Engineer: The target is a WYL domain-containing protein from Bacillota: MKILNEPVDMIAIFYKESGKIKPFKFRYKDTSVRVEKISKIYEEKLAGNKRIVFVCIHNGKDIYELKYEVDTCRWFLFKK

The starting binder is a nanobody: EVQLVESGGGLVQPGGSLRLSCAASGGISKFNVRGWFRQAPGKEREFVAAIDLNDGDTAYADSVKGRFTISADNSKNTAYLQMNSLKPEDTAVYYCAKLYFSGRKDWGQGTLVTVSS

Folding the sequences together gives this model.
Amino acid sequence: MKILNEPVDMIAIFYKESGKIKPFKFRYKDTSVRVEKISKIYEEKLAGNKRIVFVCIHNGKDIYELKYEVDTCRWFLFKK
Amino acid sequence: EVQLVESGGGLVQPGGSLRLSCAASGGISKFNVRGWFRQAPGKEREFVAAIDLNDGDTAYADSVKGRFTISADNSKNTAYLQMNSLKPEDTAVYYCAKLYFSGRKDWGQGTLVTVSS
Repeated sequence: MKILNEPVDMIAIFYKESGKIKPFKFRYKDTSVRVEKISKIYEEKLAGNKRIVFVCIHNGKDIYELKYEVDTCRWFLFKK
Repeated sequence: EVQLVESGGGLVQPGGSLRLSCAASGGISKFNVRGWFRQAPGKEREFVAAIDLNDGDTAYADSVKGRFTISADNSKNTAYLQMNSLKPEDTAVYYCAKLYFSGRKDWGQGTLVTVSS
């Protein structure tokens, strides 16, 4: 199933001193999904908006991305 | 509306241990995530640890990994923070919170932990 730029609700931890952000759980279609493993974190811009991208691995094989849009404080899900 | 009551704070020497408790009033919830935060004098409140009482998933601040353990007793709607190998830097008021997907938090009153000779 392909998911592009789907808004999600997120429970995340923001570390004040380091600026680190740790997504913990998100809600997708009324189901809570634990963020199990983050393999890569990088930044991108979309139409001038900074996004922090978390490349996540589920069950050791399934790759998805969570993108945090810094200016709006919104989270988006991407799965190919 | 959830009420949160922290207990277990106190004065302890460096290298010592304390166990904090956070009891919540309220019914069973499909999403029951409890967090511990702390606030040292002159600093902003910072994350320490979190647990989902329904499935046991945990998260920790890097500064406490290996020293602190968060646990829960779902039947008592209570989260615990076992703090080992305490350092003077751990001195703070420790707050329990219930975390919501909306970004809202319900806070307890706090319990003071002092690590000093």

Numbering is sequential along each chain, with no antibody scheme. What is the site like?

Analyst: It is mostly strands, where the target's hydrophobic I11, I13 and F24 lie among charged residues such as D9, K25, R27 and R34. Every structure and every effect on binding here is a model's prediction, not a measurement.

Engineer: The starting design is our reference. What does V33W in CDR1 do?

Analyst: Predicted binding is reduced. Neither the reference nor the mutant is placed reliably on the target, so no contacts explain the loss.

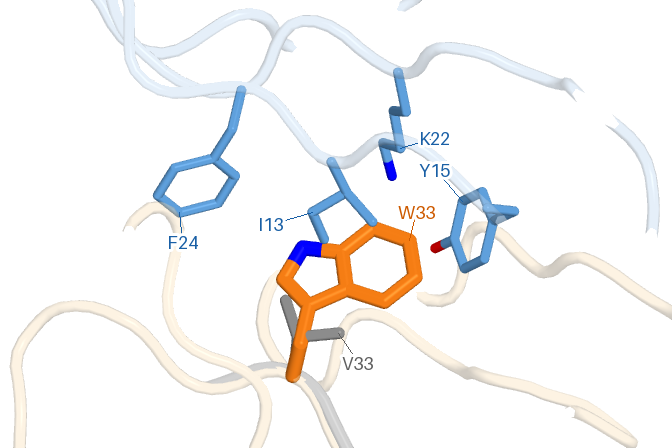
V33W near target I13, Y15, K22 and F24, with the old binder laid onto the new pose, the old side chain gray, the new one orange and target residues blue. In every panel, a dashed line is a polar contact in that particular model; only those that persist from model to model count as bonds in the text.

Engineer: And D52Q, in CDR2?

Analyst: Predicted binding is essentially unchanged. The binding mode is uncertain with either the acid or the neutral amide, and D52 stays.

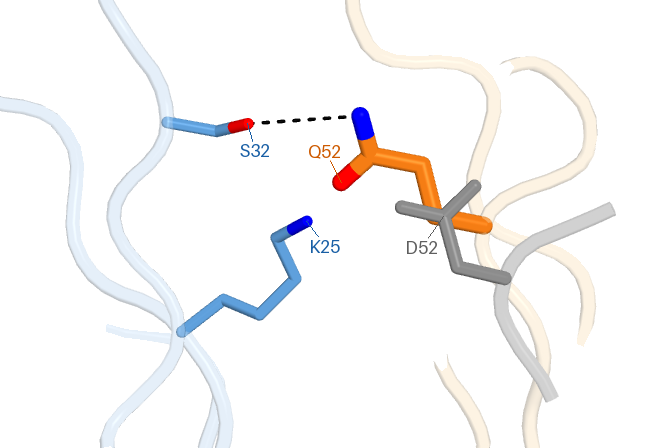
D52Q beside target K25 and S32.

Engineer: What about F101W in CDR3?

Analyst: This mutant is more likely to bind, by the model, and becomes the reference. A defined pose emerges, with W101 against target D9, M10, I11, K25, F26 and R27. The larger indole probably spans this patch better than a phenyl ring, covering both hydrophobic residues and the nonpolar parts of charged ones.

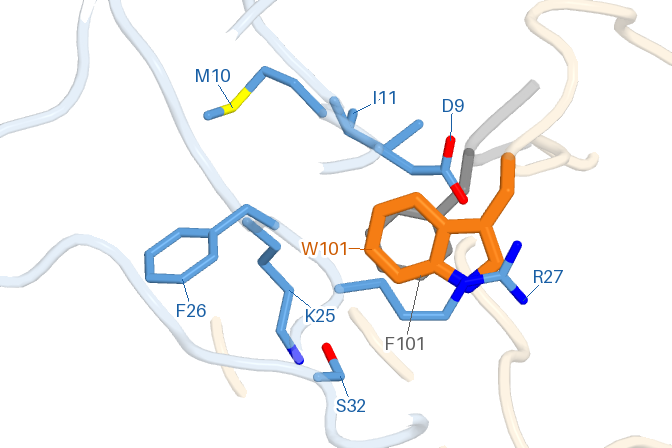
F101W among target D9, M10, I11, K25, F26, R27 and S32.

Engineer: How does T58V in CDR2 compare with that?

Analyst: The calculation has no real preference, so T58 remains. Both side chains only graze target F24, which suggests that trading a hydroxyl for a methyl matters little here.

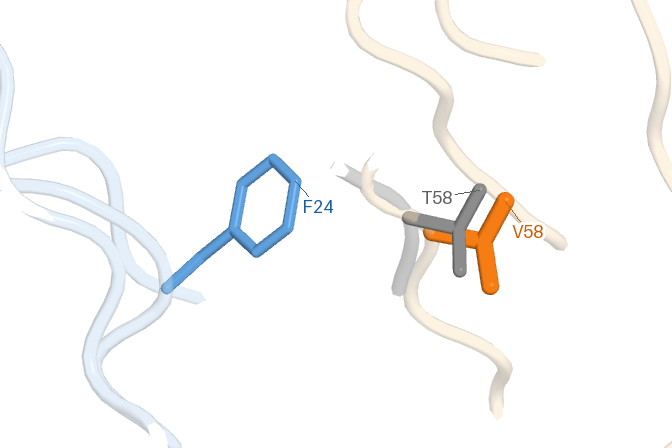
T58V near target F24.

Engineer: What happens with D52K?

Analyst: Predicted affinity falls sharply. In the reference, D52 lies against target K25 and forms a salt bridge with it, whereas the mutant has no dependable pose. Lysine would replace that attraction with two neighboring positive charges, a likely cause.

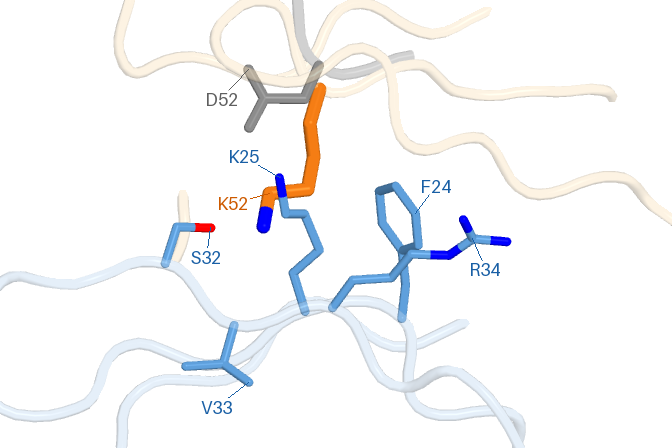
D52K laid onto the earlier pose, with target F24, K25, S32, V33 and R34.

Engineer: Back in CDR3, what does Y100W do?

Analyst: It leaves predicted binding about level and is not kept. Either ring merely brushes target I11, so extra aromatic surface seems to find little to cover.

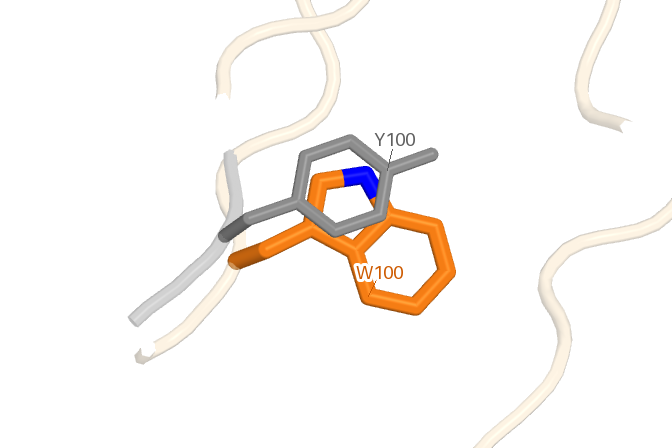
Y100W, with no target residue close enough to be drawn.

Engineer: And Y100L?

Analyst: Predicted affinity holds steady, and Y100 stays. Leucine also makes only marginal contact with target I11. Elsewhere, binder V33 gains contact with target F24 and binder S102 hydrogen-bonds to target D9, while binder D57 loses its packing against target K25. These shifts may offset one another.

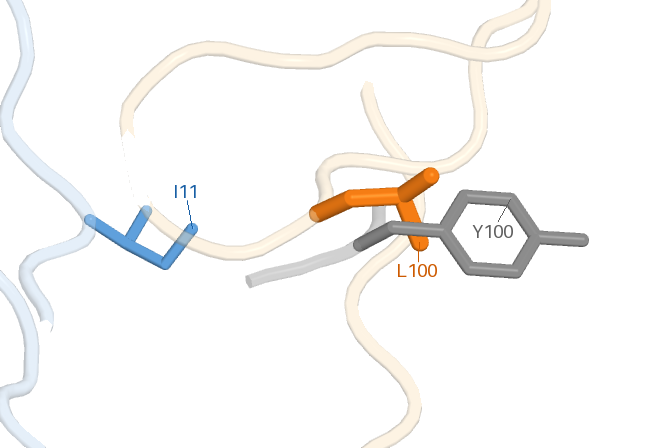
Y100L near target I11.

Engineer: What about D57W in CDR2?

Analyst: Predicted binding is improved, and the change joins W101 in the reference. D57 rests against target F24, K25 and R34, forming salt bridges with the latter two. Tryptophan gives up those bridges but keeps the packing, extends it to target V35 and E36, and hydrogen-bonds to the backbone of F24.

Binder V33 also meets target F24, and binder D55 gains packing and a backbone hydrogen bond with target R34. The broader fit apparently outweighs the lost charge pairs.

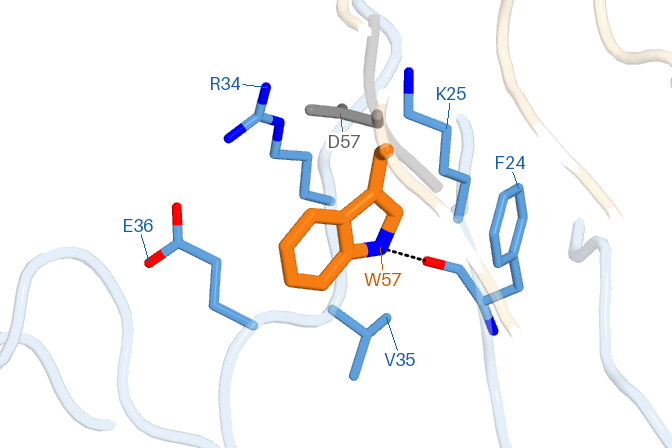
D57W with target F24, K25, R34, V35 and E36.

Engineer: How does L99G in CDR3 fare?

Analyst: It is strongly disfavored by the calculation. L99 hardly reaches target I11, yet the mutant loses its defined pose, so direct contacts don't explain the result. Leucine may support the loop carrying W101, which glycine would make more flexible.

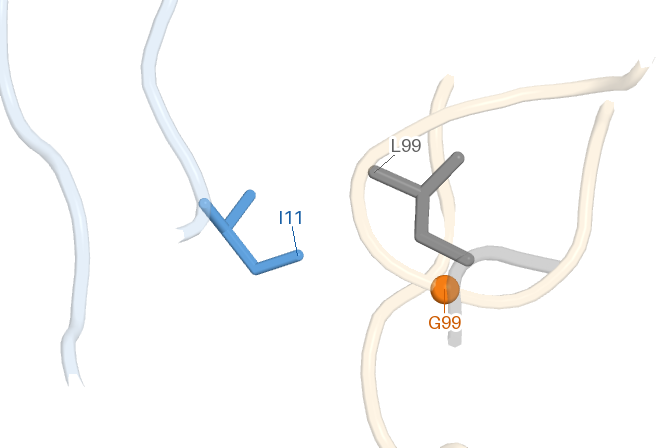
L99G laid onto the earlier pose, near target I11.

Engineer: What does D52E do?

Analyst: Predicted affinity falls. Glutamate retains both the packing and the salt bridge with target K25, so the contacts offer no clear reason. Its extra methylene may fit less comfortably.

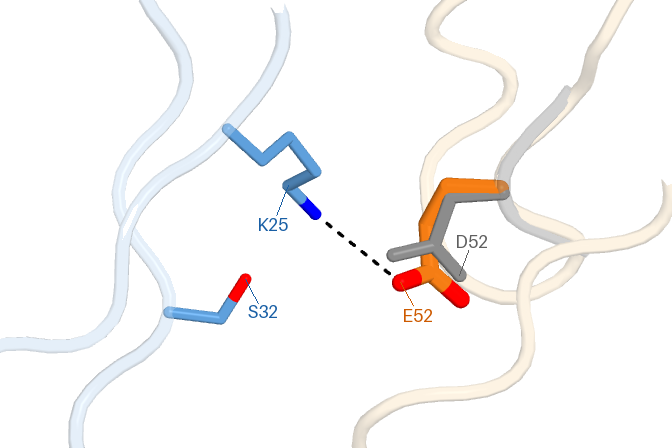
D52E beside target K25 and S32.

Engineer: And A59K in CDR2?

Analyst: That mutant is much less likely to bind, by the model. A59 sits against target F24, and with lysine the placement becomes unreliable. A long, charged chain probably cannot use a space suited to a methyl group.

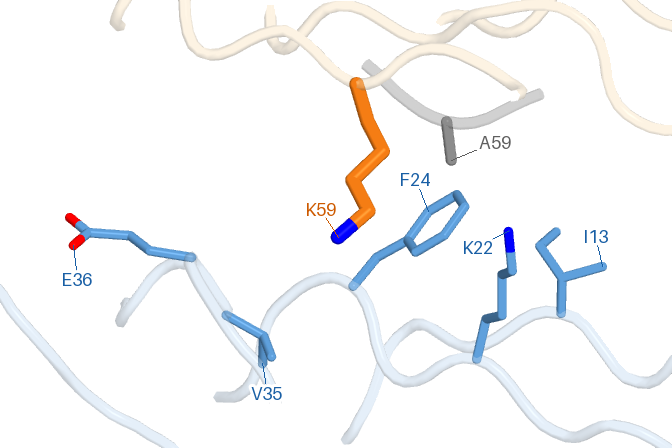
A59K with target I13, K22, F24, V35 and E36.

Engineer: Next door, what about T58M?

Analyst: Predicted binding is effectively unchanged, so threonine is retained. Despite its length, methionine only skims target F24, as threonine and valine do. This side chain appears peripheral to the interface.

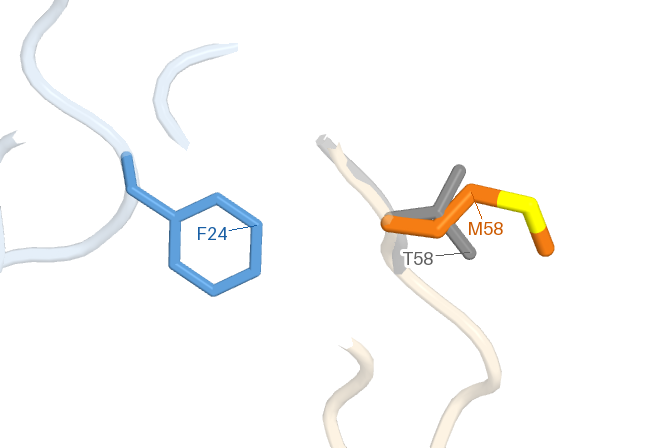
T58M near target F24.

Engineer: What comes of A59P?

Analyst: Predicted binding is greatly reduced. Alanine's contact with target F24 again gives way to an uncertain pose. Proline constrains the backbone and removes its amide hydrogen, and like lysine it is larger than alanine, so distortion or crowding could be responsible.

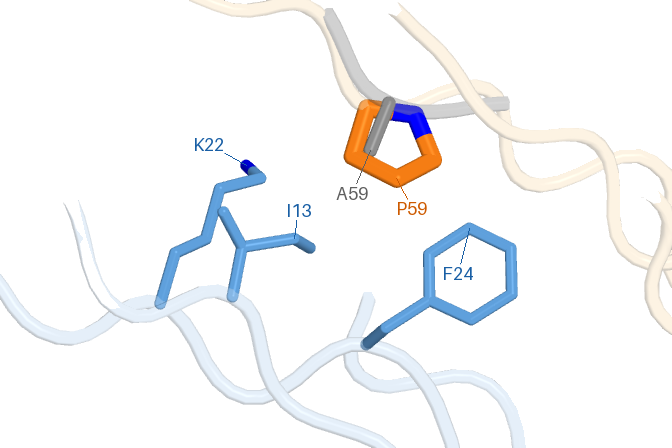
A59P laid onto the earlier pose, with target I13, K22 and F24.

Engineer: Returning to CDR1, how does V33F do?

Analyst: Predicted affinity rises, making this the new reference. Valine contacts target F24, while phenylalanine lies against target I11 and K25. Nearby, binder F31 trades target I11 for R27, and binder K30 gains a salt bridge with target D30 and a hydrogen bond to its backbone.

The benefit may come from both the ring and these neighboring adjustments. Tryptophan at 33 could be too bulky, but its result comes from a binder without W57 and W101, so the two rings aren't directly comparable.

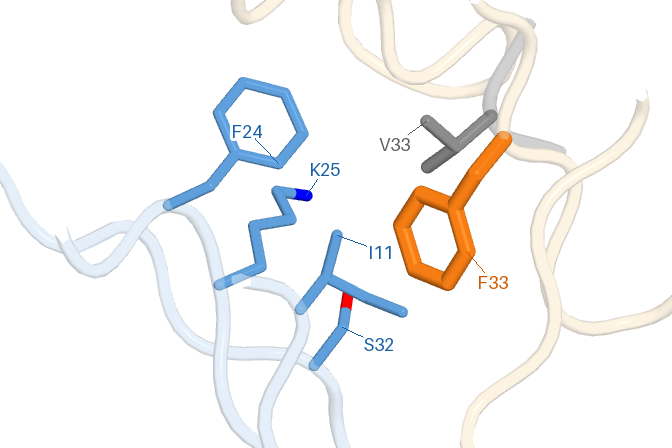
V33F with target I11, F24, K25 and S32.

Engineer: What does D52E do in this reference?

Analyst: Here it is heavily disfavored by the calculation. Aspartate still pairs with target K25, but the glutamate mutant now has no reliable pose. With binder F33 also against K25, there may be less room for a longer acid.

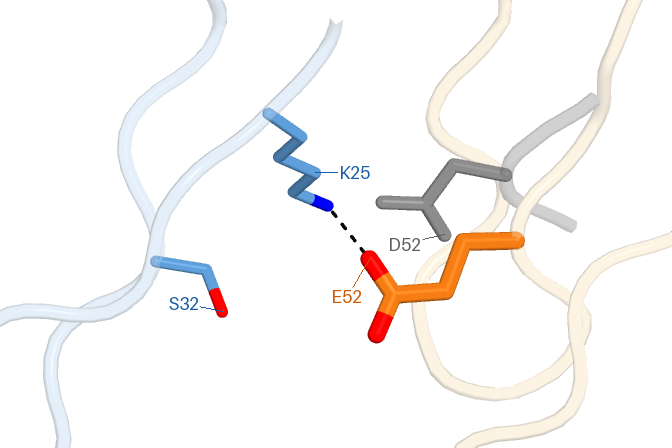
D52E in the F33 binder, beside target K25 and S32.

Engineer: And D55N, in CDR2?

Analyst: Predicted affinity drops steeply. D55 forms salt bridges with target K25 and R34, along with packing and a backbone hydrogen bond to R34. Asparagine is similar in shape but neutral, and the pose becomes uncertain, suggesting that the charge is what matters.

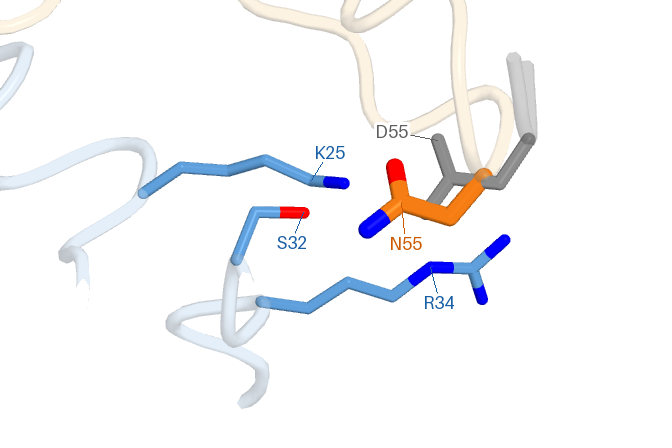
D55N laid onto the earlier pose, with target K25, S32 and R34.

Engineer: Which design comes out best overall?

Analyst: The one carrying V33F, D57W and F101W: EVQLVESGGGLVQPGGSLRLSCAASGGISKFNFRGWFRQAPGKEREFVAAIDLNDGWTAYADSVKGRFTISADNSKNTAYLQMNSLKPEDTAVYYCAKLYWSGRKDWGQGTLVTVSS

Its predicted binding is much improved over the start, though the modelled interface is only moderately confident.

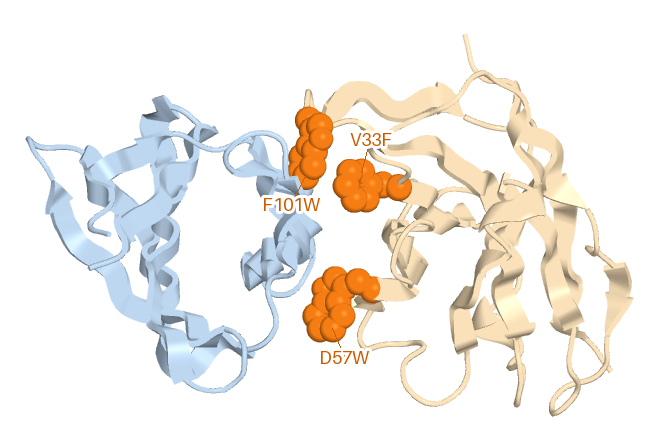
The whole final complex, with the target pale blue, the binder pale orange and the side chains changed by V33F, D57W and F101W as orange spheres.

Engineer: So what does this target want from a binder?

Analyst: The predictions favor aromatic rings and short acids gathered around target K25. Binder W101 covers the target's D9 to I11 and K25 to R27 stretches, W57 lies across target F24, K25, R34 and E36, and F33 meets target I11 and K25. Aspartates at binder positions 52 and 55 pair with K25, the latter also with R34, while a small alanine at 59 suits target F24.

Binder K30 and F31 add contacts around target D30. In the framework, F47 meets target I13, the Y60 backbone hydrogen-bonds to target Y15, and D62 pairs with target K20, though no mutant tests these five positions.

The predictions argue against lengthening or reversing the acid at binder position 52, neutralizing 55, putting lysine or proline at 59, or putting glycine at 99. The changes tried at 58 and 100 make little difference, so added bulk seems useful only where it can reach the target and has room to fit.